Nanobody replacements against the LeuA dimerisation domain

The target is the allosteric (dimerisation) domain of an alphaproteobacterial 2-isopropylmalate synthase, LeuA: MRRYAVYIDEMRLVDFKVRILNSGTEAVTRVTIESMDGEGRSWRTIGVNANIVVASLEALLDAVNYKLLRDGASADPESKPA

The starting nanobody, numbered sequentially along its chain, is: EVQLVESGGGLVEAGGSLRLSCVASGLDFELLNMAWFRQVPGQEREFVSHISAAGRYTYYADSVKGRFTISRDNAKNAMYLQMNELKPDDTAVYYCAATLFNFDDVDNPDRYMFWGQGTQVTVSS

In silico complex, binder last:
């Protein structure tokens, strides 16, 4: 928990965009979330679903999981936050 | 352990064609958004093409549009790059790359978490 709490504390959402996509007989929602870490690095993830809440969760989970994986790969896996 | 292995590189005359393959193992291939990048020594890695996990969306760098075609075959756990009308400027090491996450900036190498070792493509004038 402490390891993930430190990595998550260095993250904030800076933009949230929604666009409706029409594909034949179905409409879906495309959500784009822009996130930023404490070092000023940003990334934009997307979710696509007919339900805007599901699309938003997909984009958000990708944003969080990407940051955790990126930071775990660049840090000693056994290190503690300073 | 996720592994990406490129093949199909080689020497070809200008105007010729090559087909690159990337075979993935160690993870469900259907989950991977995949891309090709290329690099000339002393230069930054350059985006070539991207294909989404379901294969529904493809993206190309302007320099290769109309000449290169990215595709995937999920039954074979493979991604391909058909390269036609090759030019000496296409000479580079070509890398297969993959990510589990959906980004809108698919041309950014920092978004890809798995990389192959590369295959050399040399186009003679």
């Amino acid at each position: 928990m402490r390891r993930y709490a430190v990595y998550i504390d260095e993250m904030r959402l800076v933009d949230f965009k929604v666009r409706i996509l029409n594909s034949g007989t179905e409409a879906v929602t495309r959500v784009t979330i822009e996130s930023m870490d404490g070092e000023g690095r940003s990334w934009r993830t997307i979710g696509v679903n007919a339900n805007i809440v599901v699309a938003s969760l997909e984009a958000l989970l990708d944003a969080v999981n990407y940051k955790l994986l990126r930071d775990g790969a660049s840090a000693d896996p056994e290190s503690k936050p300073a | 352990e996720v592994q990406l292995v490129e093949s199909g590189g080689g020497l070809v005359e200008a105007g010729g064609s090559l087909r690159l393959s990337c075979v993935a193992s160690g993870l469900d291939f259907e989950l991977l958004n995949m891309a090709w990048f290329r690099q000339v020594p002393g230069q930054e890695r350059e985006f070539v093409s991207h294909i989404s996990a379901a294969g529904r969306y493809t993206y190309y760098a302007d320099s290769v549009k109309g000449r290169f075609t990215i595709s995937r075959d999920n039954a074979k756990n493979a991604m391909y790059l058909q390269m036609n009308e090759l030019k000496p400027d296409d000479t580079a090491v070509y890398y297969c790359a993959a990510t589990l996450f959906n980004f809108d900036d698919v041309d950014n190498p920092d978004r890809y978490m798995f990389w192959g070792q590369g295959t050399q493509v040399t186009v003679s004038s």

All structures and binding outcomes here are computed, not measured.

Problem: What do Asn102→Asp and Asp110→Ser, both in CDR3, do to the starting design?

Solution: Predicted affinity is much lower, and no reliable pose emerges. Asn102 hydrogen-bonds to target Asp62, so an aspartate here may be repelled. The binder's Asp110 has a backbone hydrogen bond to target Tyr66.

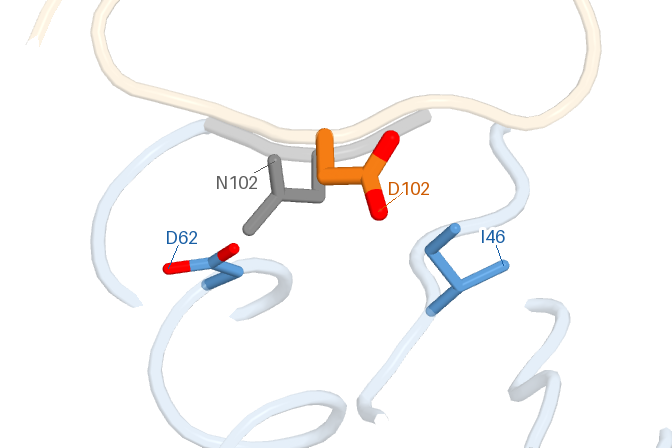
Asn102→Asp overlaid on the earlier pose near target Ile46 and Asp62, with the old side chain gray, the new orange and target residues blue. These views use one predicted model apiece and draw its polar contacts as dashes; only those that persist from model to model count as bonds in the text.

Problem: How does the starting design respond to Asp104→Gly and Val106→Pro in CDR3?

Solution: The modelled interface deteriorates sharply, leaving the pose uncertain. Glycine cannot keep Asp104's salt bridge to target Arg44. Val106 has no consistent contact, but proline may distort the loop.

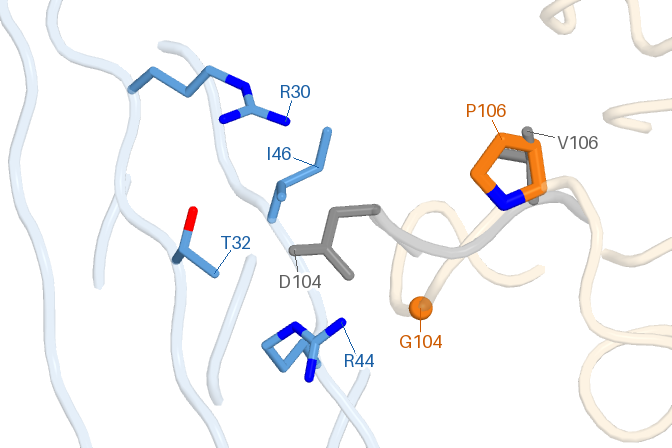
Asp104→Gly and Val106→Pro overlaid on the earlier pose near target Arg30 and Arg44.

Problem: What about Phe101→Ser, Phe103→Leu, Asp104→Arg and Arg111→Lys?

Solution: Predicted binding is greatly reduced, with no dependable pose. Phe101 rests against a target helix at Asp62, Asn65, Tyr66 and Leu69, while Phe103 touches target Trp43, Thr45 and Tyr66. Shrinking both probably sacrifices packing, and Arg104 would face the like-charged target Arg44.

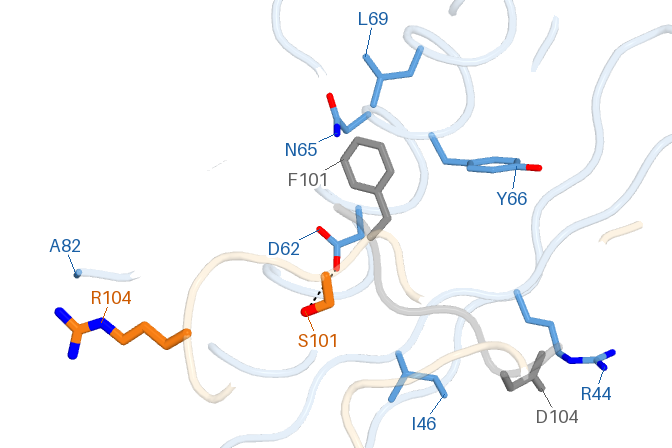
Phe101→Ser and Asp104→Arg near target Arg44, Asp62 and Tyr66.

Problem: What follows from Arg56→Asn in CDR2 and Asp105→Glu in CDR3?

Solution: Predicted affinity is higher, making this the best design so far. Asp105 only grazes target Arg44, whereas the longer glutamate packs against target Trp43 and Arg44 and hydrogen-bonds to the latter's backbone. The binder's Asp104 adds a salt bridge to target Arg30, though Asp110 loses its hydrogen bond. Neither residue at 56 makes steady contact.

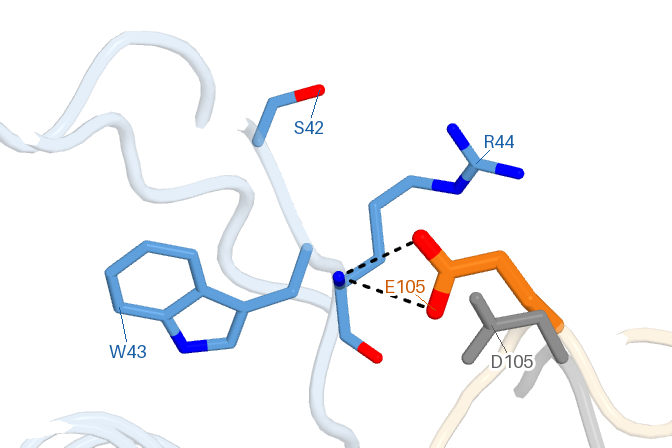
Asp105→Glu beside target Ser42, Trp43 and Arg44.

Problem: How does this design fare with Asn33→Gln in CDR1, plus Asn102→Val, Phe103→Leu and Glu105→Gln?

Solution: The variant is expected to reduce affinity greatly and has no convincing pose. Valine cannot form Asn102's side-chain hydrogen bond to target Asp62, leucine offers target Trp43 less surface, and Gln105 lacks a charge to attract target Arg44. Any could contribute.

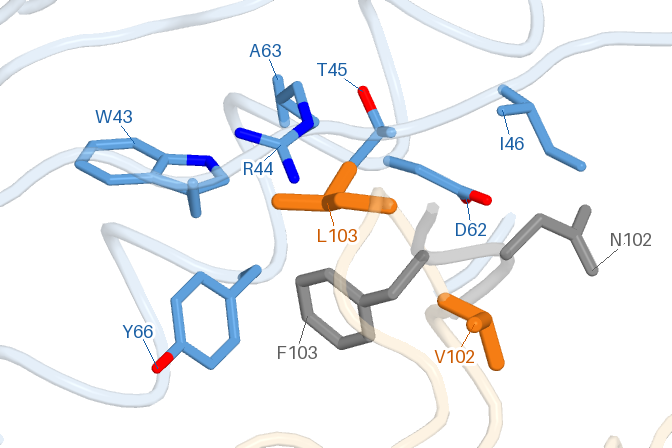
Phe103→Leu and Asn102→Val overlaid on the earlier pose near target Trp43, Ile46 and Asp62.

Problem: What is the effect of Asp28→Val and Met34→Leu in CDR1, with Asn102→Tyr and Glu105→Asp?

Solution: Predicted binding is reduced. Tyr102 keeps the backbone hydrogen bonds to target Ile46 and Asp62 but loses the side-chain one. Asp105 again only brushes target Arg44, and Asp104's bridge to target Arg30 disappears, suggesting that length at 105 matters. Neither CDR1 position makes steady contact.

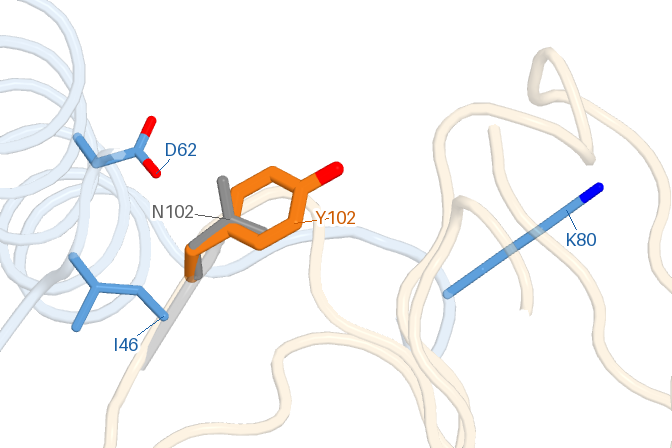
Asn102→Tyr near target Ile46, Asp62 and Lys80.

Problem: What happens with Tyr57→Leu in CDR2 and Asn102→Leu?

Solution: The modelled interface improves, and this becomes the best design so far. Leu102 retains both backbone hydrogen bonds and packs against target Ile46, a plausible hydrophobic match, so the side-chain bond to target Asp62 appears dispensable. The binder's Glu105 gains a salt bridge to target Arg44. Position 57 trades packing on target Leu21 for faint contact with target Ile46 and Val48.

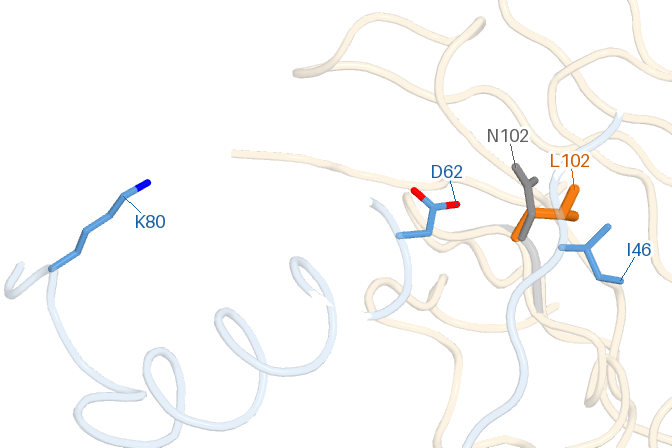
Asn102→Leu near target Ile46, Asp62 and Lys80.

Problem: How do Glu105→Leu and Arg111→Phe affect the best design so far?

Solution: Predicted affinity is far lower. Leu105 loses the salt bridge and hydrogen bond to target Arg44. Phe111 touches target Tyr66 but gives up arginine's packing on target Trp43 and its hydrogen bond to the target's Ser42 backbone. The hydrophobic contact apparently cannot compensate.

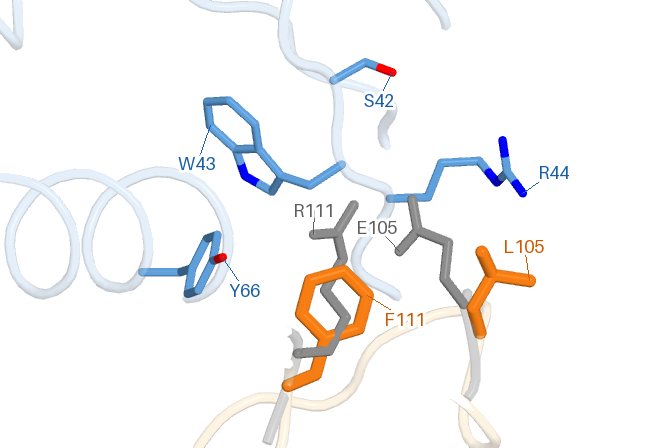
Arg111→Phe and Glu105→Leu near target Trp43, Arg44 and Tyr66.

Problem: What results from Asn33→His, Leu57→Asn, Leu102→Asn and Glu105→Asp?

Solution: Predicted binding is strongly reduced. Asn102 keeps its backbone bonds but does not pack against target Ile46, Asn57 has no steady contact, and Asp105 hardly reaches target Arg44. The binder's Tyr59 and Asp104 both release target Arg30, and new contacts with target Tyr66 seem insufficient to offset this.

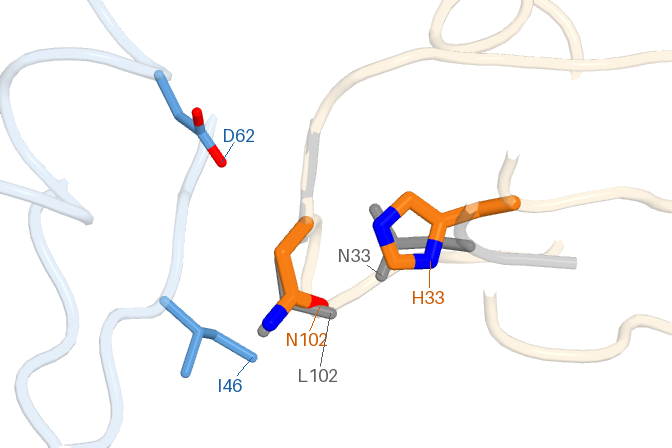
Leu102→Asn and Asn33→His, with target Ile46 and Asp62.

Problem: How does CDR3 respond to Leu100→Val, Phe103→Ile, Glu105→Gln and Asp110→Val?

Solution: The modelled interface deteriorates badly, and placement becomes uncertain. Binder positions 100 and 110 only skim the target, so likelier causes are losing the ring between target Trp43 and Tyr66 and the charge facing target Arg44.

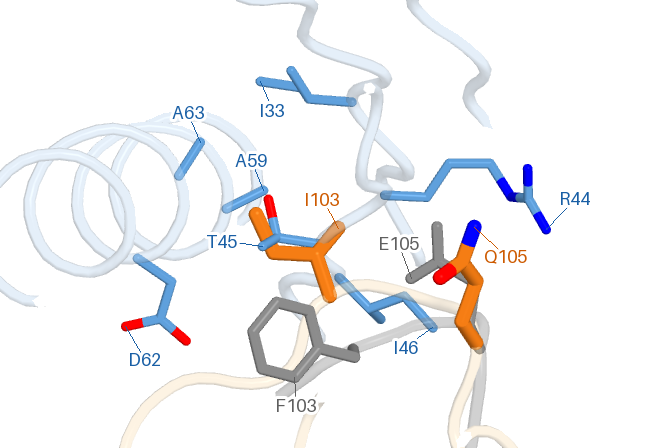
Phe103→Ile and Glu105→Gln overlaid on the earlier pose near target Arg44, Thr45 and Ile46.

Problem: What do Leu102→Tyr and Asp104→Asn do?

Solution: They are expected to reduce affinity sharply, and no reliable pose is found. Asparagine resembles aspartate in shape but cannot form its salt bridges to target Arg30 and Arg44. Tyrosine may also suit target Ile46 less well than leucine.

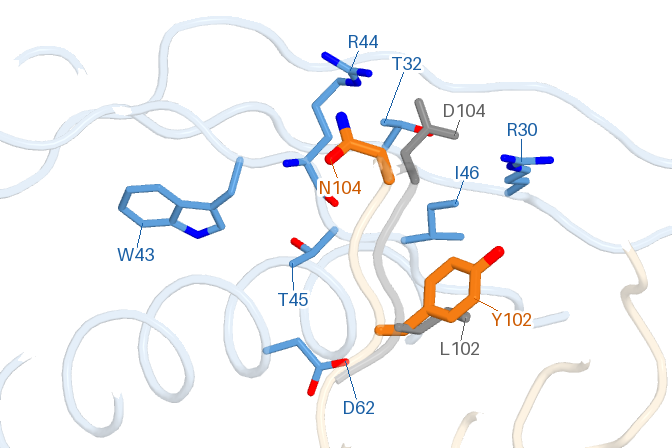
Asp104→Asn and Leu102→Tyr overlaid on the earlier pose near target Arg30, Arg44 and Ile46.

Problem: What about Asn56→Tyr, Tyr59→His, Phe101→Trp and Phe103→Leu?

Solution: Predicted affinity is much lower, with an unresolved pose. His59 may miss tyrosine's hydrogen bond to target Arg30, Trp101 may crowd the target helix, and position 103 again loses its ring. These effects cannot be separated.

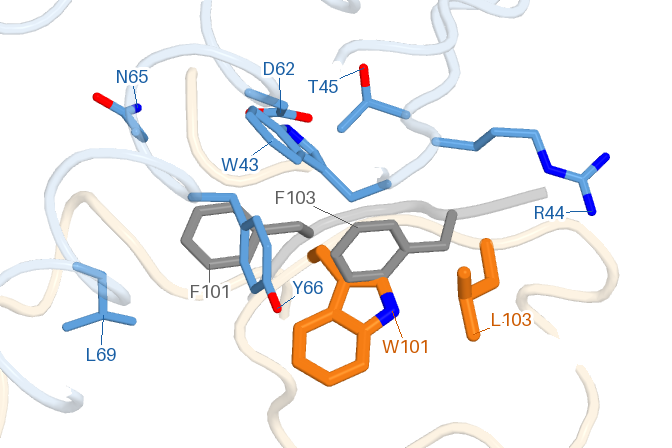
Phe101→Trp and Phe103→Leu near target Trp43, Tyr66 and Leu69.

Problem: What follows from Leu57→Tyr, Leu100→Val, Phe101→Ile and Asp104→Glu?

Solution: Predicted binding is improved, and all four carry forward. Tyr57 packs against target Leu21, Arg30, Ile46 and Val48 and hydrogen-bonds to Arg30, which the binder's Tyr59 and position 104 release. Glu104 keeps the salt bridge and backbone pairing with target Arg44 and adds packing on target Thr32. Ile101 holds the helix without reaching target Leu69, and Val100 remains peripheral. The binder's Asn56 gains a hydrogen bond to the target's Val48 backbone, while Glu105 keeps only its salt bridge. Broader CDR2 contact may explain the gain.

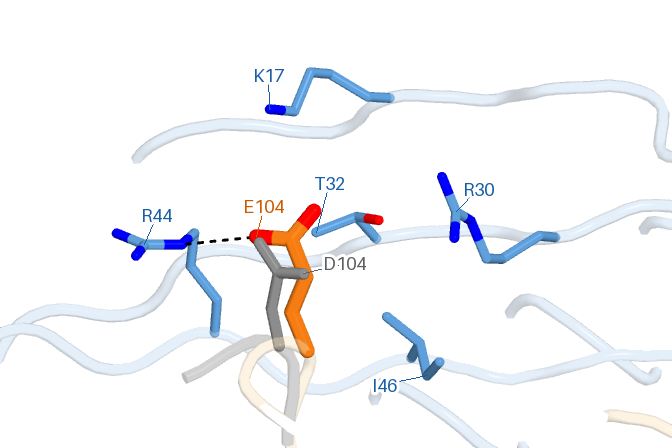
Asp104→Glu near target Arg30, Thr32, Arg44 and Ile46.

Problem: How does this design fare with Ile101→Phe and Leu102→Tyr?

Solution: The modelled interface deteriorates severely, with no trustworthy pose. Two adjacent rings may crowd target Ile46 and Asp62. Yet an earlier variant kept its pose with this pair, so the surrounding residues probably matter.

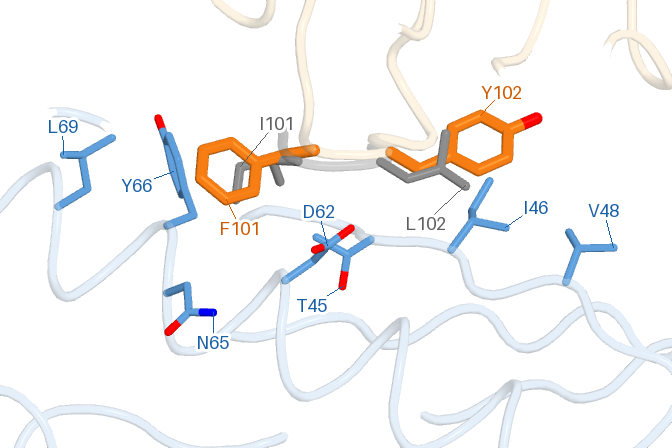
Ile101→Phe and Leu102→Tyr near target Ile46, Asp62 and Tyr66.

Problem: What if Ile101→Phe and Leu102→Tyr come with Leu31→Phe and Asn56→Arg?

Solution: Predicted binding is greatly reduced, and the pose is again uncertain. Arg56 could disturb asparagine's contact with target Val48, while Leu31 has no steady contact to lose. The CDR3 pair suffices for a large predicted loss, so these additions are hard to judge.

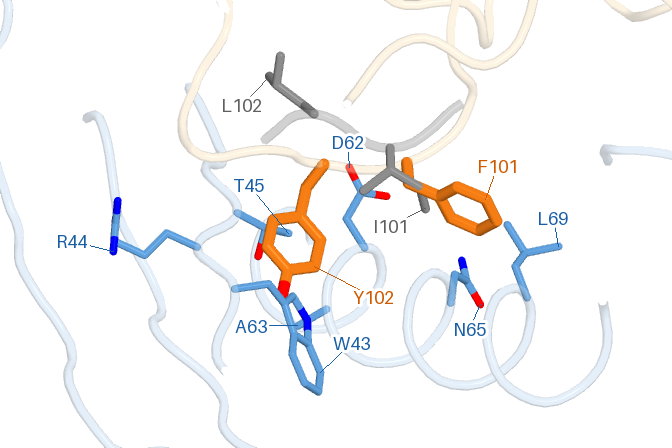
Leu102→Tyr and Ile101→Phe overlaid on the earlier pose near target Thr45, Asp62 and Asn65.

Problem: What is the effect of Leu27→Gly, Asn56→Gly, Glu104→Asp and Glu105→Arg?

Solution: Predicted affinity is far lower, without a dependable pose. Aspartate serves at 104 in earlier designs, so a stronger suspect is Arg105, which swaps a salt bridge with target Arg44 for likely repulsion. The glycines may also loosen their loops.

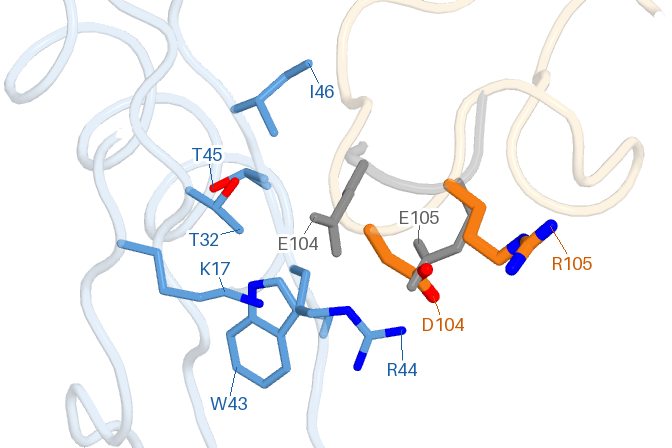
Glu104→Asp and Glu105→Arg overlaid on the earlier pose near target Thr32 and Arg44.

Problem: What do Leu102→Ile and Glu104→Trp do?

Solution: The variant is expected to reduce affinity greatly and cannot be placed reliably. Tryptophan removes a salt bridge to target Arg44 and adds bulk. Isoleucine branches close to the backbone, which might disturb pairing with target Ile46.

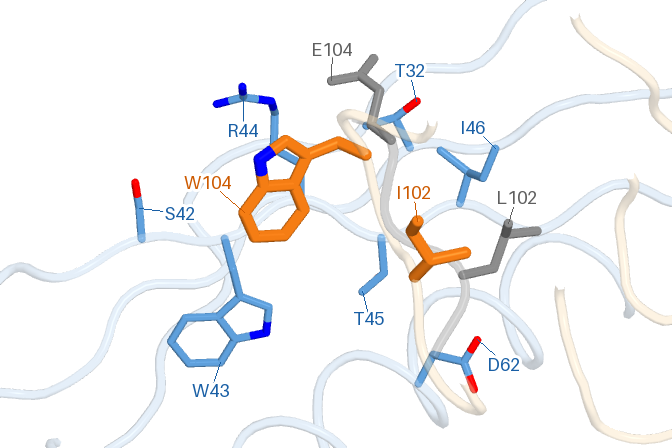
Glu104→Trp and Leu102→Ile overlaid on the earlier pose near target Arg44, Ile46 and Asp62.

The best design overall has much higher predicted affinity than the start and a confidently modelled interface. It carries Arg56→Asn, Leu100→Val, Phe101→Ile, Asn102→Leu, Asp104→Glu and Asp105→Glu: EVQLVESGGGLVEAGGSLRLSCVASGLDFELLNMAWFRQVPGQEREFVSHISAAGNYTYYADSVKGRFTISRDNAKNAMYLQMNELKPDDTAVYYCAATVILFEEVDNPDRYMFWGQGTQVTVSS

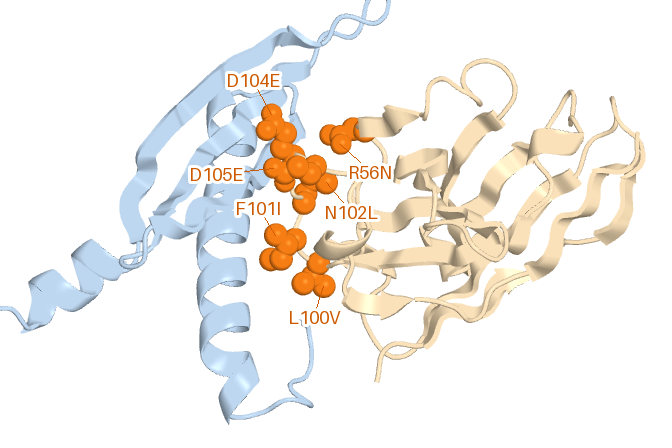
The final complex, with target pale blue, binder pale orange and side chains that differ from the start as orange spheres.

The predictions favor a CDR3 whose backbone pairs with the target strand at Arg44 and Ile46, through binder positions 104 and 102. They favor an acid at 104 and glutamate at 105 facing target Arg44, leucine at 102 against target Ile46, and phenylalanine at 103 between target Trp43 and Tyr66. Isoleucine or phenylalanine at 101 covers the target helix, with the binder's Met113 on target Leu69. In CDR2, Asn56 and Tyr57 engage target Val48 and its surroundings.

The predictions disfavor neutral or positive residues at 104 and 105, aliphatic residues at 103, and aspartate, tyrosine, valine or isoleucine at 102. Every variant combines replacements, so these individual preferences remain inferences.